# Side-chain changes in a minibinder against CheW

The binder covered a surface of the chemotaxis protein CheW made mostly of β-strands, where hydrophobic side chains lay beside several arginines and a few acidic residues. The 94-residue minibinder met this surface chiefly with its first helix and second strand.

Target sequence: MENNVNTISKQYIITKFNNEQFGINIKYVQNIVRMQRITRVPKAPSYIQGVINLRGDIIPVMSLRDKFGLEKDEYTDKTRIIIVELEDSNVGLIVDEVKEVIQLNTDLIEKVNQDSTNDKSHYLSGIGKYGEELISLLNLKNIIDEKENI

Starting binder sequence: SRNYEIIAPLRFAREVVALDDVLGEILRDQGGREKIDLEIQDDPARGIFRLRLTMNPGLIDTLYRRLNRDAINRYGIPEAEADEFVEVLRRGIQ

Here is the predicted structure of the unmutated complex.
Amino acid sequence: MENNVNTISKQYIITKFNNEQFGINIKYVQNIVRMQRITRVPKAPSYIQGVINLRGDIIPVMSLRDKFGLEKDEYTDKTRIIIVELEDSNVGLIVDEVKEVIQLNTDLIEKVNQDSTNDKSHYLSGIGKYGEELISLLNLKNIIDEKENI
Amino acid sequence: SRNYEIIAPLRFAREVVALDDVLGEILRDQGGREKIDLEIQDDPARGIFRLRLTMNPGLIDTLYRRLNRDAINRYGIPEAEADEFVEVLRRGIQ
């Protein structure tokens, strides 16, 4: 009788934008900072709000709302920039708020079909079940490495 | 206001996010006129957070009280763990 090999649980920072909960795998997170002045970059795609200077590092900042084709950001005192690192690239992601950190067994994650024509599912790696809540887990590679990010 | 640097083990991830929330509440109660800021830097390779806190020293006791109560009551963090995290902050702020 084969035993089911359990995969490790992973920690996620639970964020919100557009009244929906999203998970970001904490292993990619470099910094979480409050809103600060964003310097615009001419001719950048609309979802690139500009750059910030974090102790000498110039970091591009992206609107997840704009990337998902949602309504414009409305900044509040709960707005955060989550700086993620993927393959030596640092990018800031604007979120409406950071709610908590959870630990989520991979057994509770349903994979998202990557062949879907739904633009939203392209930016998701899975759907996590946490208690009675469903949490959309972000696919940071697809969000950041899209060809229009040059 | 003063700048503090605090090192916290990664096991306190929930408390670190609770700290950010409590600081936001204190900022709102002060009408936004006091400078309160928090940068959370992950260092998973070392198993720590590096926290850069900017805050008026006169609000530190309020921070400790609110954080301990809210960590337990709002986030379900065990009292002993919340107490341990407050001690981590106290050492870093001193």
């Amino acid at each position: 009788m084969e035993n089911n090999v359990n995969t490790i649980s992973k920690q996620y920072i639970i964020t919100k934008f557009n009244n929906e909960q999203f998970g970001i795998n904490i292993k990619y997170v470099q910094n979480i900072v409050r809103m600060q002045r964003i310097t615009r970059v001419p001719k950048a795609p609309s979802y690139i709000q500009g750059v910030i200077n974090l102790r000498g590092d110039i970091i591009p900042v992206m609107s997840l709302r704009d990337k998902f084709g949602l309504e414009k950001d409305e900044y509040t005192d709960k707005t955060r920039i989550i700086i993620v690192e993927l393959e030596d690239s640092n990018v800031g992601l604007i979120v409406d708020e950071v709610k908590e950190v959870i630990q989520l067994n991979t057994d509770l994650i349903e994979k998202v079909n990557q062949d879907s024509t739904n633009d939203k599912s392209h930016y998701l790696s899975g759907i996590g079940k946490y208690g009675e809540e469903l949490i959309s887990l972000l696919n940071l590679k697809n969000i950041i490495d899209e060809k229009e990010n040059i | 206001s003063r700048n503090y640097e605090i090192i916290a083990p990664l096991r306190f991830a929930r408390e670190v996010v609770a700290l950010d929330d409590v600081l936001g509440e204190i900022l709102r109660d002060q009408g936004g006129r006091e400078k309160i800021d928090l940068e959370i830097q992950d260092d998973p390779a070392r198993g720590i957070f590096r926290l850069r806190l900017t805050m008026n020293p006169g609000l530190i006791d309020t921070l400790y009280r609110r954080l301990n109560r809210d960590a337990i009551n709002r986030y379900g963090i065990p009292e002993a763990e919340a107490d341990e995290f407050v001690e981590v902050l106290r050492r870093g702020i001193q």

All structures were predicted, and every effect on binding was computed from those models rather than measured. Each round made one mutation in the working design, meaning the best variant up to that point.

Round 1. The mutation R28E reversed a charge in the binder's first helix, where R28 had rested against target D77 and formed a salt bridge with it. The mutant was predicted to bind CheW far less avidly than the starting design and was set aside. No reliable complex emerged, plausibly because an attraction to D77 had become a repulsion.

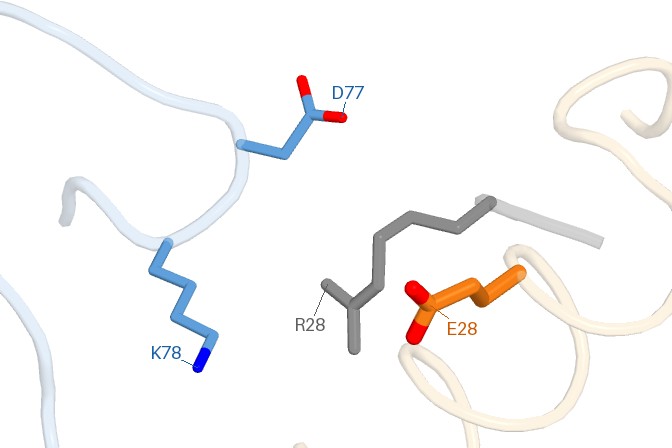
R28E beside target D77 and K78, with the old side chain in gray, the new one in orange and target residues in blue. In every panel, a dashed line is a polar contact in that particular model; the description keeps to bonds found in a majority of the models.

Round 2. I40T altered the binder's second strand, where I40 had paired with target I32 through backbone hydrogen bonding and also packed against it. Relative to the working design, the mutation made the modelled interaction much weaker, and I40 was retained. The variant could not be placed with confidence. Threonine keeps the branched shape of isoleucine but is smaller and polar, so it probably covered I32 poorly.

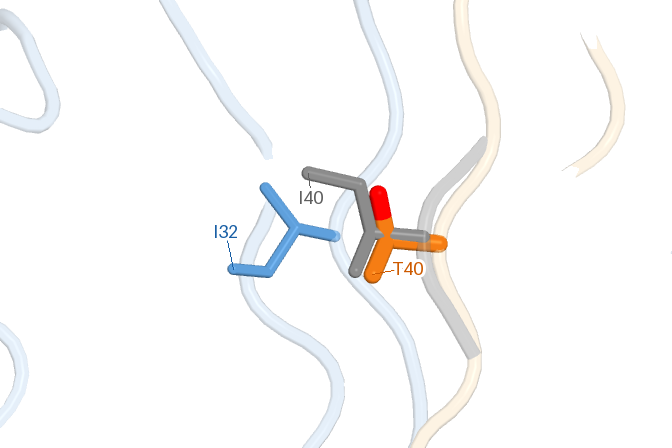
I40T laid onto the earlier design's pose, with target I32.

Round 3. I40K replaced the same isoleucine, the partner of target I32, with lysine. For this variant, predicted binding deteriorated sharply, and the working design stood. Its position on CheW was also uncertain. Together, the two substitutions suggested that this part of the strand pairing needed a hydrophobic side chain as well as its backbone.

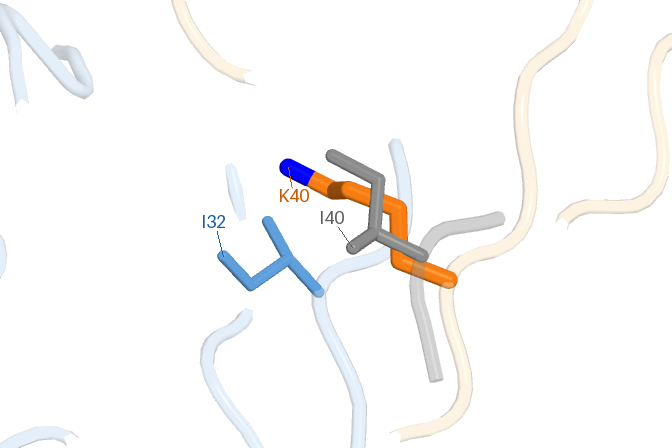
I40K superimposed on the earlier design's pose, beside target I32.

Round 4. G24D added a side chain to the first helix, where glycine had only grazed target R34 and D77. With this mutation, the binder appeared in the models to bind far more tightly, and it became the working design. D24 formed salt bridges with target R34 and R80. These evidently outweighed a new close approach between the positive charges of binder R28 and target K78.

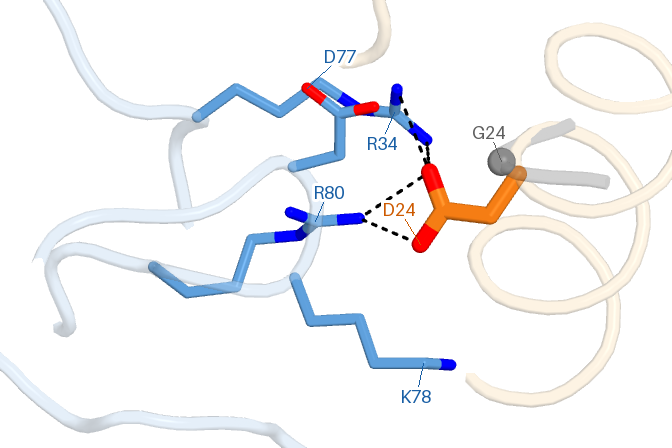
G24D among target R34, D77, K78 and R80.

Round 5. Q41T changed a second-strand glutamine that had lightly touched target Q30, N31 and R55. CheW was predicted to find this binder a much looser partner, so Q41 stayed. T41 hydrogen-bonded to target N31, and binder F49 gained contact with target I26. These apparent gains did not explain the result.

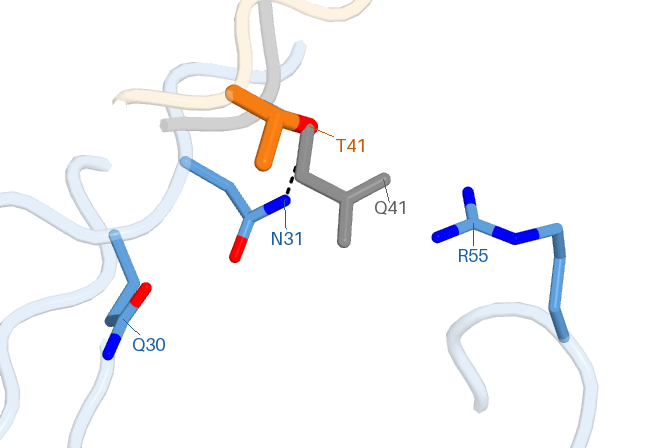
Q41T with target Q30, N31 and R55.

Round 6. R52Y replaced an arginine in the binder's third strand that had pressed against target R55, bringing like charges together. The mutant was expected to bind more avidly than the working design and was carried forward alongside G24D. Y52 still lay against R55. The likely benefit was that a neutral aromatic ring preserved the packing while removing the repulsion.

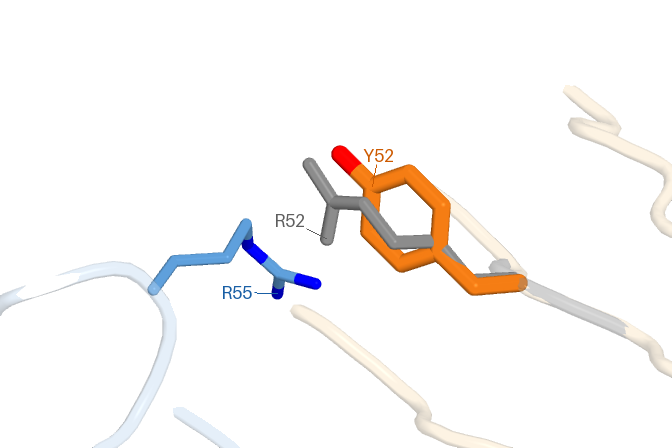
R52Y next to target R55.

Round 7. D24Q put a longer, neutral side chain in place of the aspartate that bridged target R34 and R80. Relative to the working design, it made the computed interaction far weaker, and D24 was kept. The prediction gave no dependable arrangement of the two proteins. Glutamine gave up the charge, and its extra length may also have prevented it from fitting against the arginines.

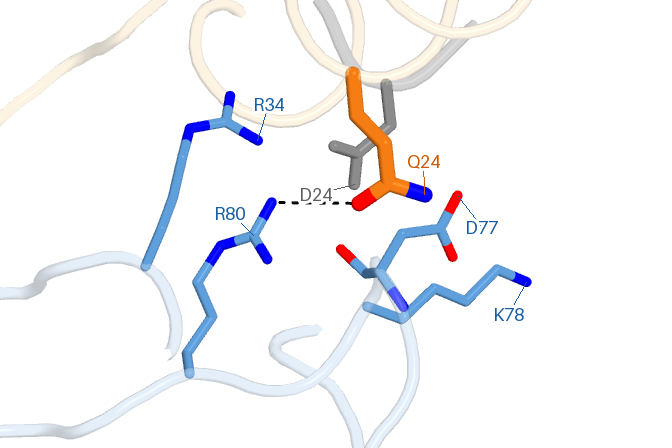
D24Q with target R34, D77, K78 and R80.

Round 8. D20W acted one helical turn away, where binder D20 had formed salt bridges with target R34 and R80 and a backbone hydrogen bond with R34. For this variant, modelled binding deteriorated greatly, and the mutation was dropped. No trustworthy pose was obtained. A bulky, uncharged ring could not replace the salt bridges and probably crowded the site.

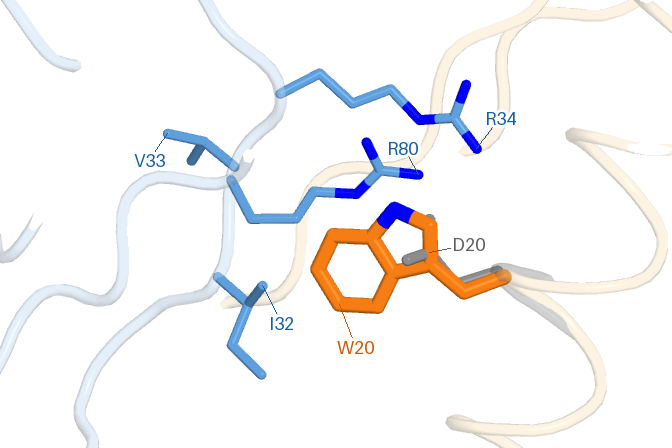
D20W laid onto the earlier design's pose, with target I32, V33, R34 and R80.

Round 9. D42R reversed the charge of a second-strand residue that had touched target Q30 and paired with its backbone. With this mutation, the binder was predicted to bind much more tightly, and R42 joined the working design. The arginine kept the backbone pairing, hydrogen-bonded to the backbone of target I26 and K27, and packed against I26, K27 and V29. Its length and hydrogen-bond donors probably let it engage a helical segment beyond the reach of aspartate.

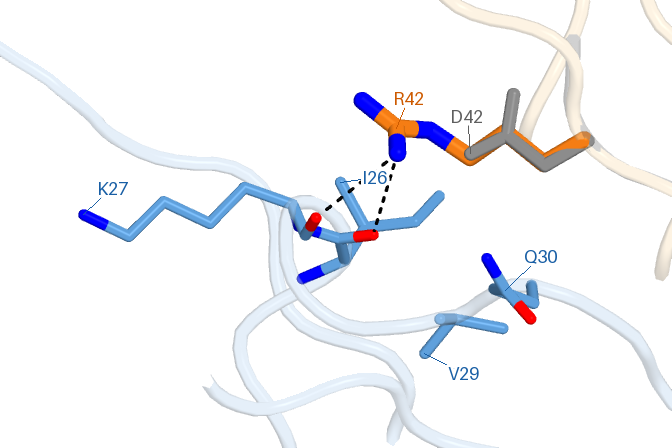
D42R with target I26, K27, V29 and Q30.

Round 10. Q41N shortened the neighbouring glutamine, which now brushed target Q30 and N31. CheW was expected to find the mutant an essentially unchanged partner, and Q41 remained. N41 hydrogen-bonded to the backbone of target Q30. As with threonine, an added hydrogen bond here brought no predicted gain, perhaps because it merely replaced one to water.

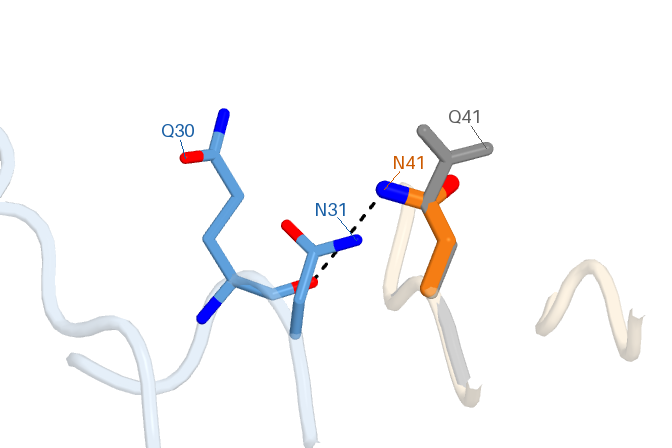
Q41N beside target Q30 and N31.

Round 11. E39S trimmed a second-strand glutamate that had hydrogen-bonded to target N31, lain against V33 and formed a salt bridge with R55. The mutant was predicted to bind about as well as the working design and was not adopted. S39 made only glancing contact with target I32, V33 and L54. The glutamate's interactions therefore seemed to contribute little overall, possibly because they barely repaid the cost of shedding water.

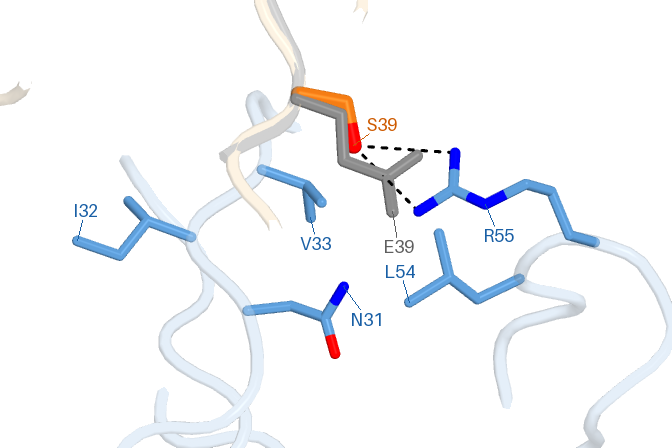
E39S with target N31, I32, V33, L54 and R55.

Round 12. D24S exchanged the aspartate paired with target R34 and R80 for a small, neutral residue. Relative to the working design, it made the modelled interaction neither clearly stronger nor weaker, so D24 stayed. S24 hydrogen-bonded to both arginines, and binder R28 regained its salt bridge with target D77. Set beside glycine and glutamine, serine suggested that a short polar side chain mattered more here than a full charge, although the restored bridge may have compensated.

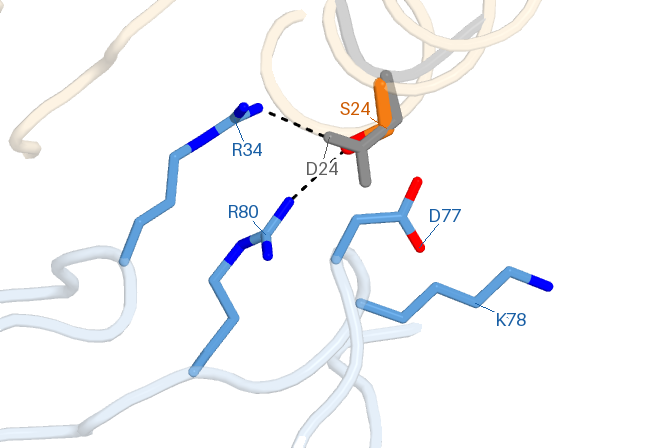
D24S among target R34, D77, K78 and R80.

Round 13. D37E lengthened an acidic residue in the second strand that had scarcely reached target R34. For this variant, predicted binding persisted largely unchanged, and D37 was retained. E37 also only skimmed R34, which suggested that the position was too peripheral for the added length to matter.

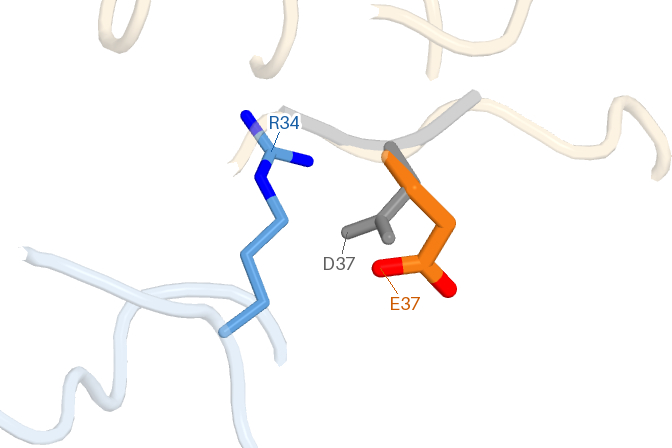
D37E near target R34.

Round 14. E39Q removed the charge from the glutamate that contacted target N31, V33 and R55, while preserving its size. With this mutation, the modelled binder appeared to bind about as tightly as before, and E39 was kept. Q39 still rested on V33 and made a hydrogen bond to R55 in place of the salt bridge, but lost the bond to N31. Like serine, it implied that the charge was dispensable.

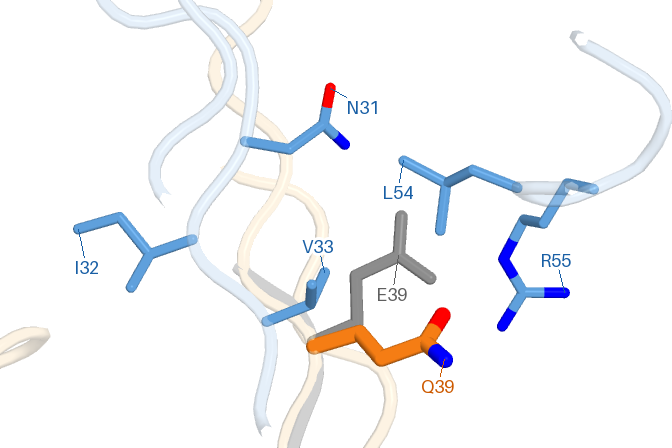
E39Q with target N31, I32, V33, L54 and R55.

Round 15. R42M replaced the arginine that had packed against target I26, K27 and V29 and bonded to the backbone of I26, K27 and Q30. CheW was predicted to find this binder a looser partner, and R42 stayed. M42 kept the backbone pairing with Q30 and lay against target I8, I26 and V29. Methionine offered length but no side-chain donors, so losing the hydrogen bonds to I26 and K27 was the likely cost.

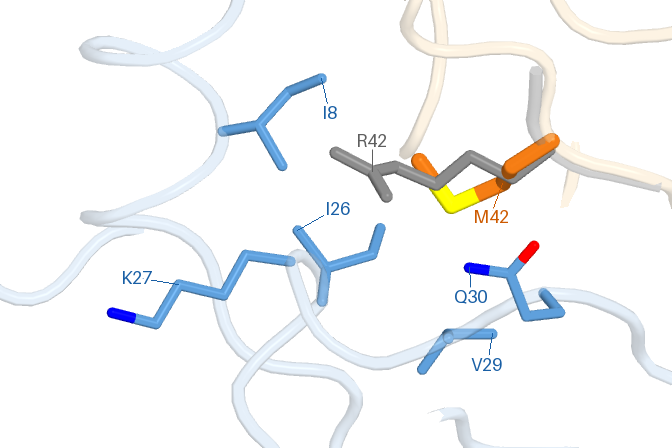
R42M with target I8, I26, K27, V29 and Q30.

The best design of the series carried G24D, R52Y and D42R. Its interface was modelled with confidence, and its predicted binding was far better than that of the starting design.

Final binder sequence: SRNYEIIAPLRFAREVVALDDVLDEILRDQGGREKIDLEIQRDPARGIFRLYLTMNPGLIDTLYRRLNRDAINRYGIPEAEADEFVEVLRRGIQ

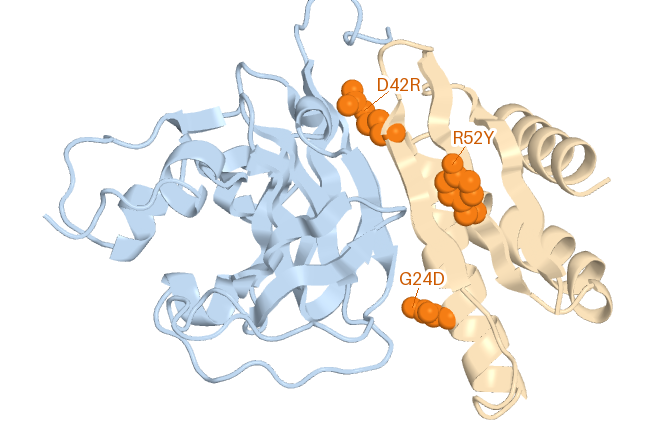
The whole final complex, with CheW in pale blue, the binder in pale orange and the side chains that differ from the start as orange spheres.

The predictions favored a binder whose first helix met target R34 and R80 with aspartate at position 20 and a short polar residue, aspartate or serine, at 24. Along the second strand, they favored backbone pairing supported by hydrophobic I40 against target I32, and by a long hydrogen-bond donor, R42, reaching target I26 and K27. Opposite target R55, a neutral tyrosine at binder position 52 was preferred to arginine. Binder A13, R14, V17 and Y75 covered the patch formed by target E100 and V101 but were never varied, while positions 37 and 39 tolerated the changes tried.

The models argued against an acid at binder position 28 near target D77, a bulky ring at 20, glycine or glutamine at 24, and polar or charged residues at 40. They also disfavored threonine at 41, where asparagine was tolerated, and ranked aspartate and methionine below arginine at 42.